# Mutating a nanobody against a *Jiella* Sel1 repeat protein

Target, a Sel1 repeat family protein from *Jiella* (possibly a single domain): MDIQGFLASVENGGAYVEADLLVDLGMRAALGRDGGVDLVSAHMYFNLADRKGAAGAAVYRQDVAQQMTRAEIVQALKAARHWLSLH

Starting nanobody, numbered sequentially: QVQLQESGGGLVQAGGSLRLSCAASGSTIRIYRMGWYRQAPGKQRELVAHSLTSSIVYYADSVKGRFTISRDNAKNTVYLQMNSLKPEDTAVYYCNADAARGPRRGLDYWGQGTQVTVSS

Folding the sequences together gives this model.
């Protein structure tokens, strides 16, 4: 399921699908599969997935954080709050 | 700056297992996205697996469930555990280090390769 399908699923109450999709988005960002490594987005997606109860998401978030500066982590936390305000 | 040396290839019967190693020197693997690629005669090189961290990994569909990439930062080494080998896995296997971040992003380093031959 792509990001557009994810948003439609959230509107229709697909919470568990949401968490799994967020983990997948985090993995794509962390591995650079969609145009380069983006650790800020990866951290944000894993953070959001963890908040929704995806098993293992906290470990992934901590793993990418070890590769990030504190400024990047702050940026990722702000991005997660912004995302939550929109959804 | 990083030099990569693969080892552990060889001849194995179908259904068997091999463990490939990629020893890195000149720089820590911690800052690189590490990968394994393979190239069979007459075919293009294809991705087998990526690792950014010990838990953040990707596998090609053809090897998922049979191969495991791992890294040991203390030994500065990346591994590919290959189980349930098939004749189709026969190839030269290459280790790759790609800078994940910074001004040198997109620059990568390759080992010389190690031959894996799976007989039926």
């Amino acid at each position: 399921m792509d990001i557009q399908g994810f948003l439609a699923s959230v509107e229709n109450g697909g919470a568990y699908v949401e968490a799994d999709l967020l983990v997948d988005l985090g993995m794509r960002a962390a591995l650079g599969r969609d145009g380069g490594v983006d650790l800020v987005s990866a951290h944000m997606y894993f953070n959001l997935a963890d908040r929704k109860g995806a098993a293992g998401a906290a470990v992934y978030r901590q793993d990418v954080a070890q590769q990030m500066t504190r400024a990047e982590i702050v940026q990722a936390l702000k991005a997660a709050r912004h995302w939550l305000s929109l959804h | 700056q990083v030099q990569l040396q693969e080892s552990g290839g060889g001849l194995v019967q179908a259904g068997g297992s091999l463990r490939l190693s990629c020893a890195a020197s000149g720089s820590t693997i911690r800052i690189y996205r590490m990968g394994w690629y393979r190239q069979a005669p007459g075919k293009q090189r294809e991705l087998v697996a990526h690792s950014l961290t010990s838990s953040i990994v990707y596998y090609a569909d053809s090897v998922k469930g049979r191969f495991t990439i791992s890294r040991d930062n203390a030994k500065n080494t990346v591994y590919l555990q290959m189980n349930s080998l098939k004749p189709e896995d026969t190839a030269v296997y290459y280790c790759n280090a790609d800078a994940a971040r910074g001004p040198r992003r997109g620059l990568d380093y390759w080992g010389q390769g190690t031959q894996v031959t799976v007989s039926s």

All structures and binding effects here are computed predictions, not measurements.

## 1. S55K and R101M

Problem: The binder's S55, in CDR2, touches target Y60 and hydrogen-bonds to D63. Its R101, in CDR3, lies against target L39 and forms a salt bridge with E72. What do S55K and R101M do together?

Solution: Predicted affinity falls, and no reliable binding pose emerges. Methionine cannot form the salt bridge, but either mutation could be responsible.

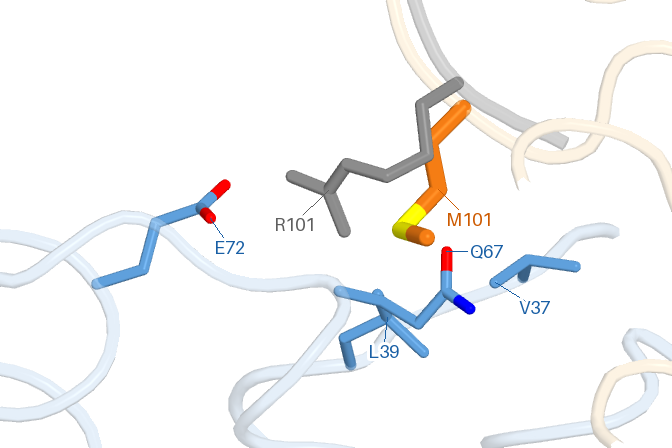
R101M near target V37, L39, Q67 and E72, overlaid on the earlier pose, with the old side chain gray, the new orange and target residues blue. Throughout, dashed lines are the polar contacts of just the one model drawn; the text follows the consensus of the predictions, so the two can differ.

## 2. S55R

Problem: S55 hydrogen-bonds to the target's acidic D63. How does S55R fare alone?

Solution: It is predicted to be deleterious, and the pose is uncertain. An opposite charge is apparently not enough in this background.

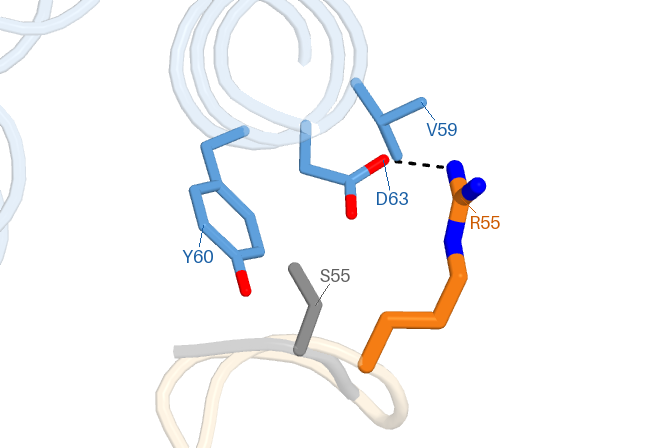
S55R with target V59, Y60 and D63.

## 3. Y58E and R105G

Problem: Y58, in CDR2, rests against target R33, while R105, in CDR3, grazes target G35, G36 and V37. What follows from Y58E with R105G?

Solution: The pair is predicted to be neutral and is not kept. E58 forms a salt bridge with target R33 and touches L31, while G105 makes no lasting contact. Elsewhere, L52 reaches target Q67 and I56 reaches Y60, but R101 leaves L39. Gains and losses may cancel.

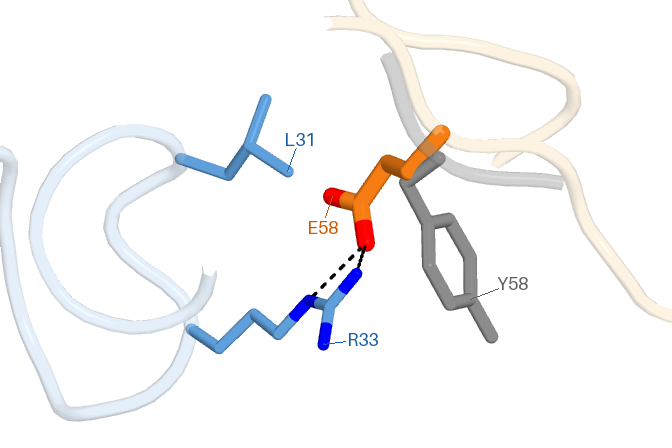
Y58E with target L31 and R33.

## 4. I56T and Y58S

Problem: I56, in CDR2, nestles against the target's helical M27, A30 and L31, and Y58 against target R33. What happens with I56T and Y58S?

Solution: Predicted affinity drops, with no dependable pose. Both side chains become smaller and more polar, which may cost packing, though their effects cannot be separated.

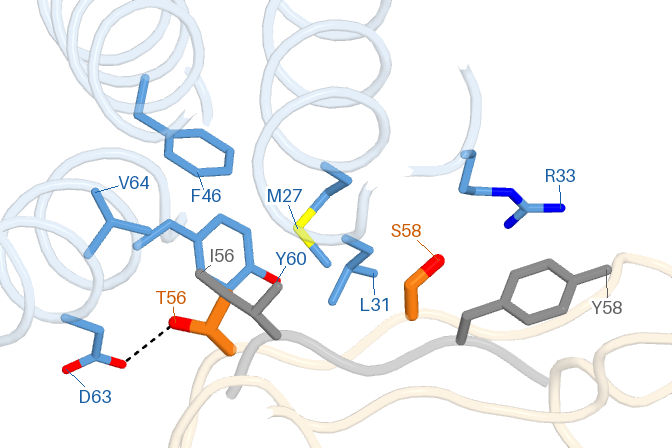
I56T and Y58S with target residues including M27, L31, R33 and Y60.

## 5. I56L

Problem: I56 meets a nonpolar target patch at M27, A30 and L31. What does its isomer do, in I56L?

Solution: The mutation is predicted to be deleterious, leaving the pose unresolved. Leucine is similarly hydrophobic but branches farther from the backbone, so shape probably matters.

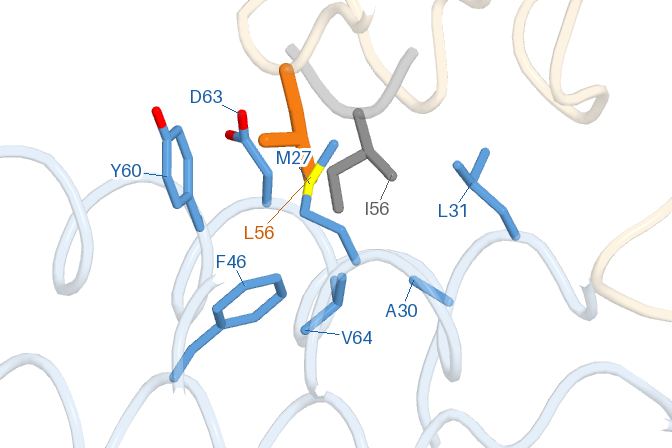
I56L with target residues including M27, A30, L31 and F46.

## 6. I56V

Problem: At the same patch, I56V keeps isoleucine's branching and removes one carbon. How does it compare?

Solution: Predicted affinity falls, again without a trustworthy pose. Taken with leucine, this suggests the patch needs both the reach and the shape of isoleucine.

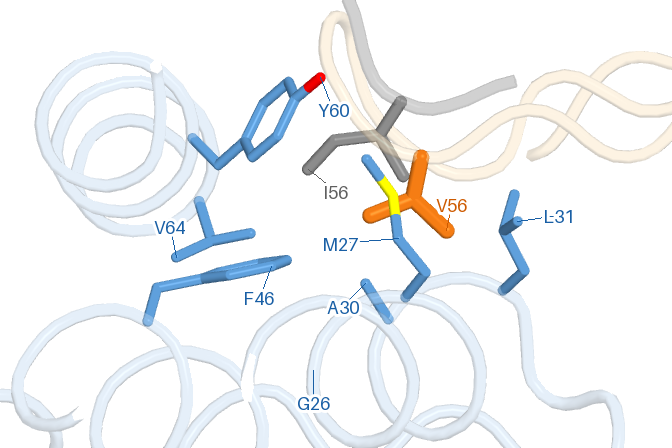
I56V overlaid on the earlier pose, with target residues including M27, A30 and L31.

## 7. R105S

Problem: R105 only brushes the target loop at G35, G36 and V37. What is the effect of R105S?

Solution: It is predicted to be neutral, although the pose is uncertain, and it is set aside. R105 seems to contribute little in this design.

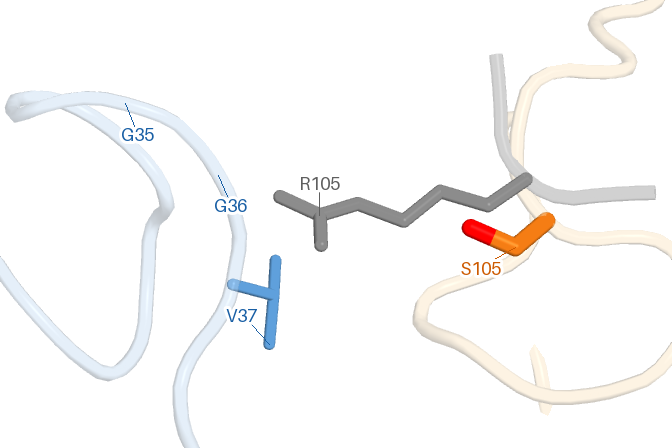
R105S with target G35, G36 and V37.

## 8. I31V and R101T

Problem: I31, in CDR1, has no consistent target contact, while R101 engages target L39 and E72. What do I31V and R101T bring?

Solution: The mutant is predicted to be deleterious and cannot be placed reliably. Short, uncharged threonine would give up the salt bridge, but I31V may also contribute.

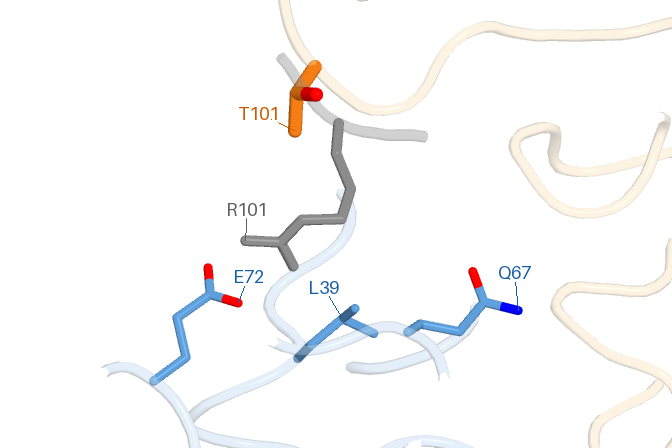
R101T overlaid on the earlier pose, with target L39, Q67 and E72.

## 9. L52I

Problem: L52, in CDR2, sits against target A30. What does L52I change?

Solution: Predicted affinity declines, and the pose is in doubt. Branching nearer the backbone may disturb the loop or its fit against the target helix.

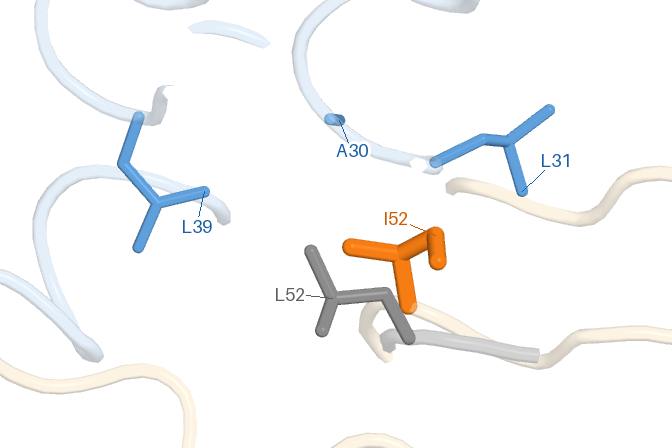
L52I with target A30, L31 and L39.

## 10. H50M

Problem: H50, in CDR2, makes only glancing contact with target L31. What comes of H50M?

Solution: It is predicted to be beneficial and becomes the running best. M50 settles against L31, while I56 trades target A30 for Y60. A flexible, nonpolar side chain probably suits the leucine better than a polar ring does.

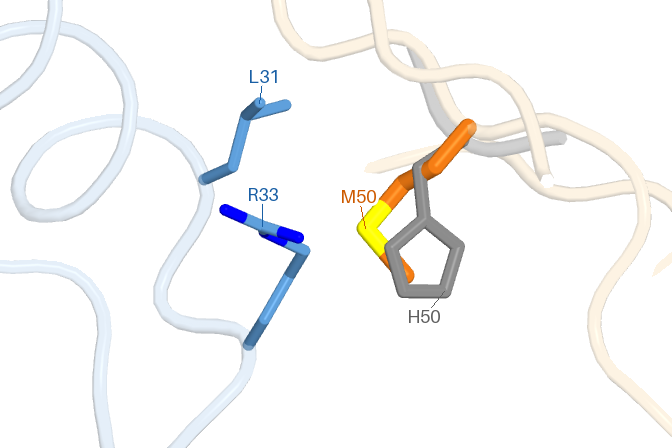
H50M with target L31 and R33.

## 11. R33Y

Problem: The binder's R33, in CDR1, hydrogen-bonds to the backbone of target L31. With M50 in place, how does R33Y fare?

Solution: Predicted affinity falls sharply, and no credible pose is found. A rigid tyrosine probably cannot reproduce the way arginine reaches that backbone.

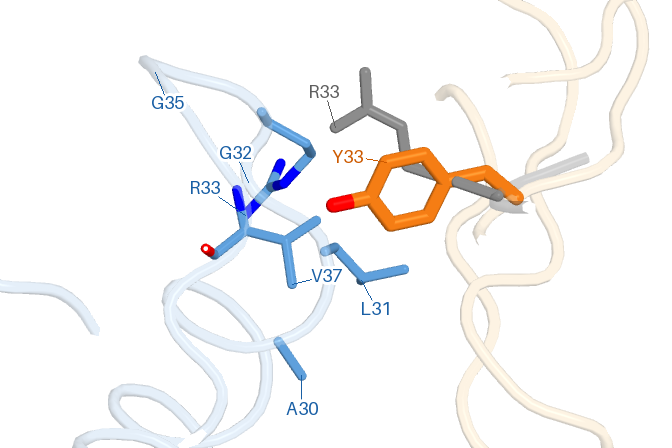
Binder R33Y overlaid on the earlier pose, with target residues including L31, G32 and V37.

## 12. S55D

Problem: In the running best, S55 still touches target Y60 and hydrogen-bonds to D63. What does S55D do?

Solution: It is predicted to be strongly deleterious, with no reliable pose. Repulsion between the new aspartate and D63 is a likely cause.

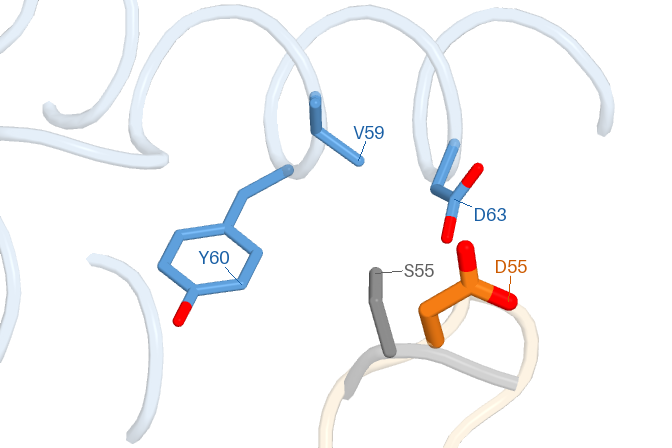
S55D overlaid on the earlier pose, with target V59, Y60 and D63.

## 13. S55R with M50 present

Problem: The same serine, beside target Y60 and D63, now undergoes S55R in the H50M background. What is the result?

Solution: Predicted affinity rises, giving a new running best. R55 forms a salt bridge with D63 and lies along target V59 and Y60. Binder R33 gains packing against target L31 and V37, and Y58 hydrogen-bonds to target R33. The same mutation was predicted to be deleterious in mutant 2, so M50 may favor a pose in which arginine fits.

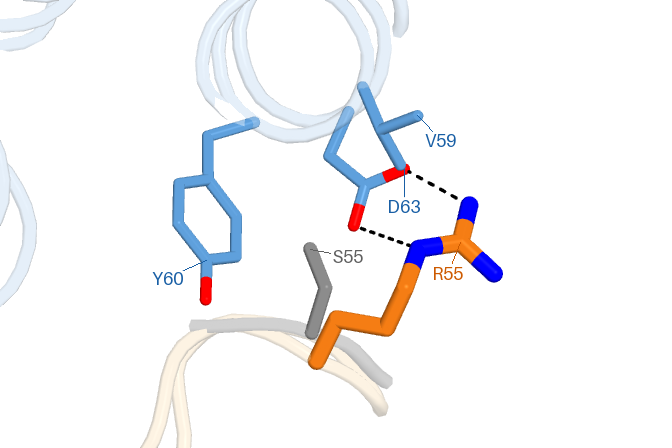
S55R with target V59, Y60 and D63.

## 14. R101K

Problem: R101 now touches target Q67 and M68, hydrogen-bonds to the Q67 backbone and pairs with E72. How does R101K compare?

Solution: It is predicted to be deleterious. K101 only skims Q67 and E72, and Y58 loses its hydrogen bond to target R33. In this pose, arginine's broad, hydrogen-bonding tip seems to matter beyond its charge.

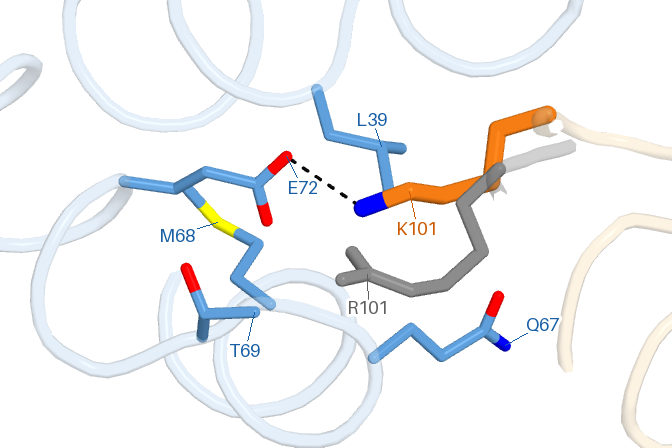
R101K with target L39, Q67, M68, T69 and E72.

## 15. R55S and R101K

Problem: R55 engages target V59, Y60 and D63, and R101 engages Q67, M68 and E72. What happens when R55S accompanies R101K?

Solution: Predicted affinity drops steeply. S55 keeps Y60 and a hydrogen bond to D63, while K101 retains only the E72 salt bridge. I56 gains target V64, but binder R33 stops packing against target L31. The fall exceeds that of R101K alone, suggesting that R55 carries real weight.

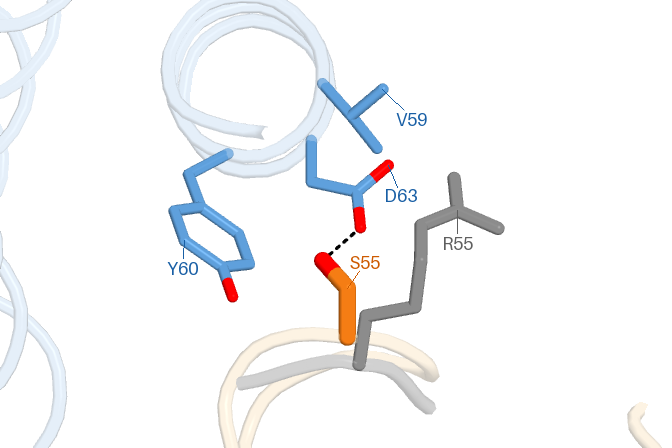
R55S with target V59, Y60 and D63.

## 16. S51G and R101K

Problem: S51, in CDR2, hardly touches target L31, while R101 holds target Q67, M68 and E72. What do S51G and R101K do together?

Solution: The pair is predicted to be beneficial and becomes the running best. G51 still just grazes L31, and K101 has no stable target contact. Instead, Y32 in CDR1 meets target L39, and D98 in CDR3 touches V37 and hydrogen-bonds to its backbone. Binder R33 leaves V37, and Y58 loses its hydrogen bond to target R33.

Since R101K alone lowers predicted affinity, S51G makes the difference, at least alongside K101. Its own contacts do not explain why, but glycine's flexibility may let the loops resettle.

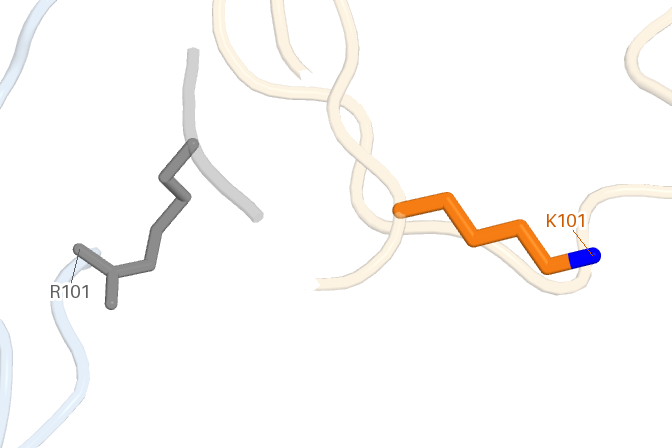
R101K with the previous binder overlaid on the new pose and no target residue near enough to draw.

## 17. I31N and R105S

Problem: I31 still has no consistent target contact, while R105 now forms a salt bridge with target E72. What do I31N and R105S yield?

Solution: Predicted affinity falls, and the running best stands. Neither new residue holds the target. K101 gains a hydrogen bond to the target's Q67 backbone, but Y32 leaves L39 and D98 leaves V37. R105S was predicted to be neutral before this salt bridge existed, so losing it is a plausible cause, though I31N may share the blame.

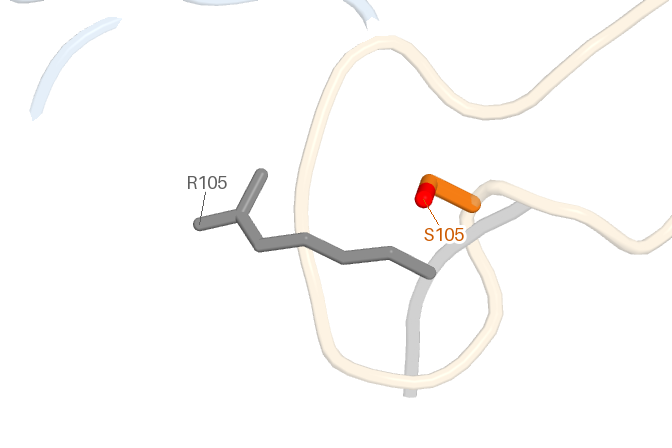
R105S with the previous binder overlaid on the new pose and no target residue near enough to draw.

## What the target asks of a binder

The overall best is mutant 16, carrying H50M, S51G, S55R and R101K. It is predicted to bind far better than the start, with a confidently modelled interface.

Final sequence: QVQLQESGGGLVQAGGSLRLSCAASGSTIRIYRMGWYRQAPGKQRELVAMGLTSRIVYYADSVKGRFTISRDNAKNTVYLQMNSLKPEDTAVYYCNADAAKGPRRGLDYWGQGTQVTVSS

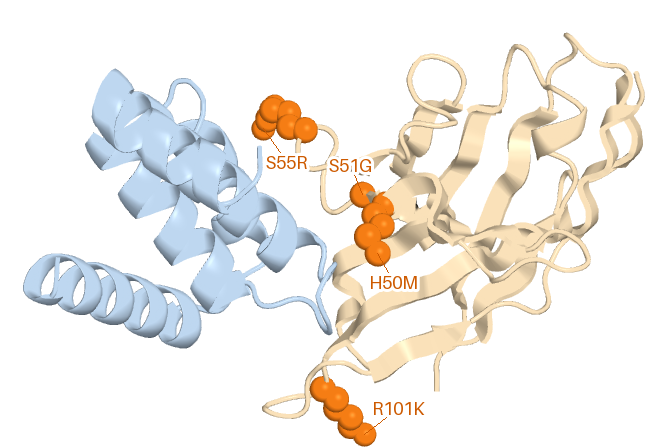
The final complex, with the target pale blue, the binder pale orange and the mutated side chains as orange spheres.

The predictions favor closely fitted nonpolar side chains in CDR2: M50 against target L31, L52 against A30, and I56 against M27, L31 and Y60. Beside them, the target's D63 takes a hydrogen bond from T53 and, with M50 present, a salt bridge from R55. Y58 rests against target R33, where glutamate may also be tolerated.

In CDR1, they favor arginine at 33 to reach the target's L31 backbone, while Y32 covers target V37 and L39. In CDR3, D98 hydrogen-bonds to the target's V37 backbone, and an arginine pairs with E72: first R101, then R105 once G51 and K101 are in place.

The predictions argue against an acid at 55, tyrosine at 33 and even conservative swaps at 52 and 56. They also discourage replacing whichever arginine faces E72, unless other contacts take over.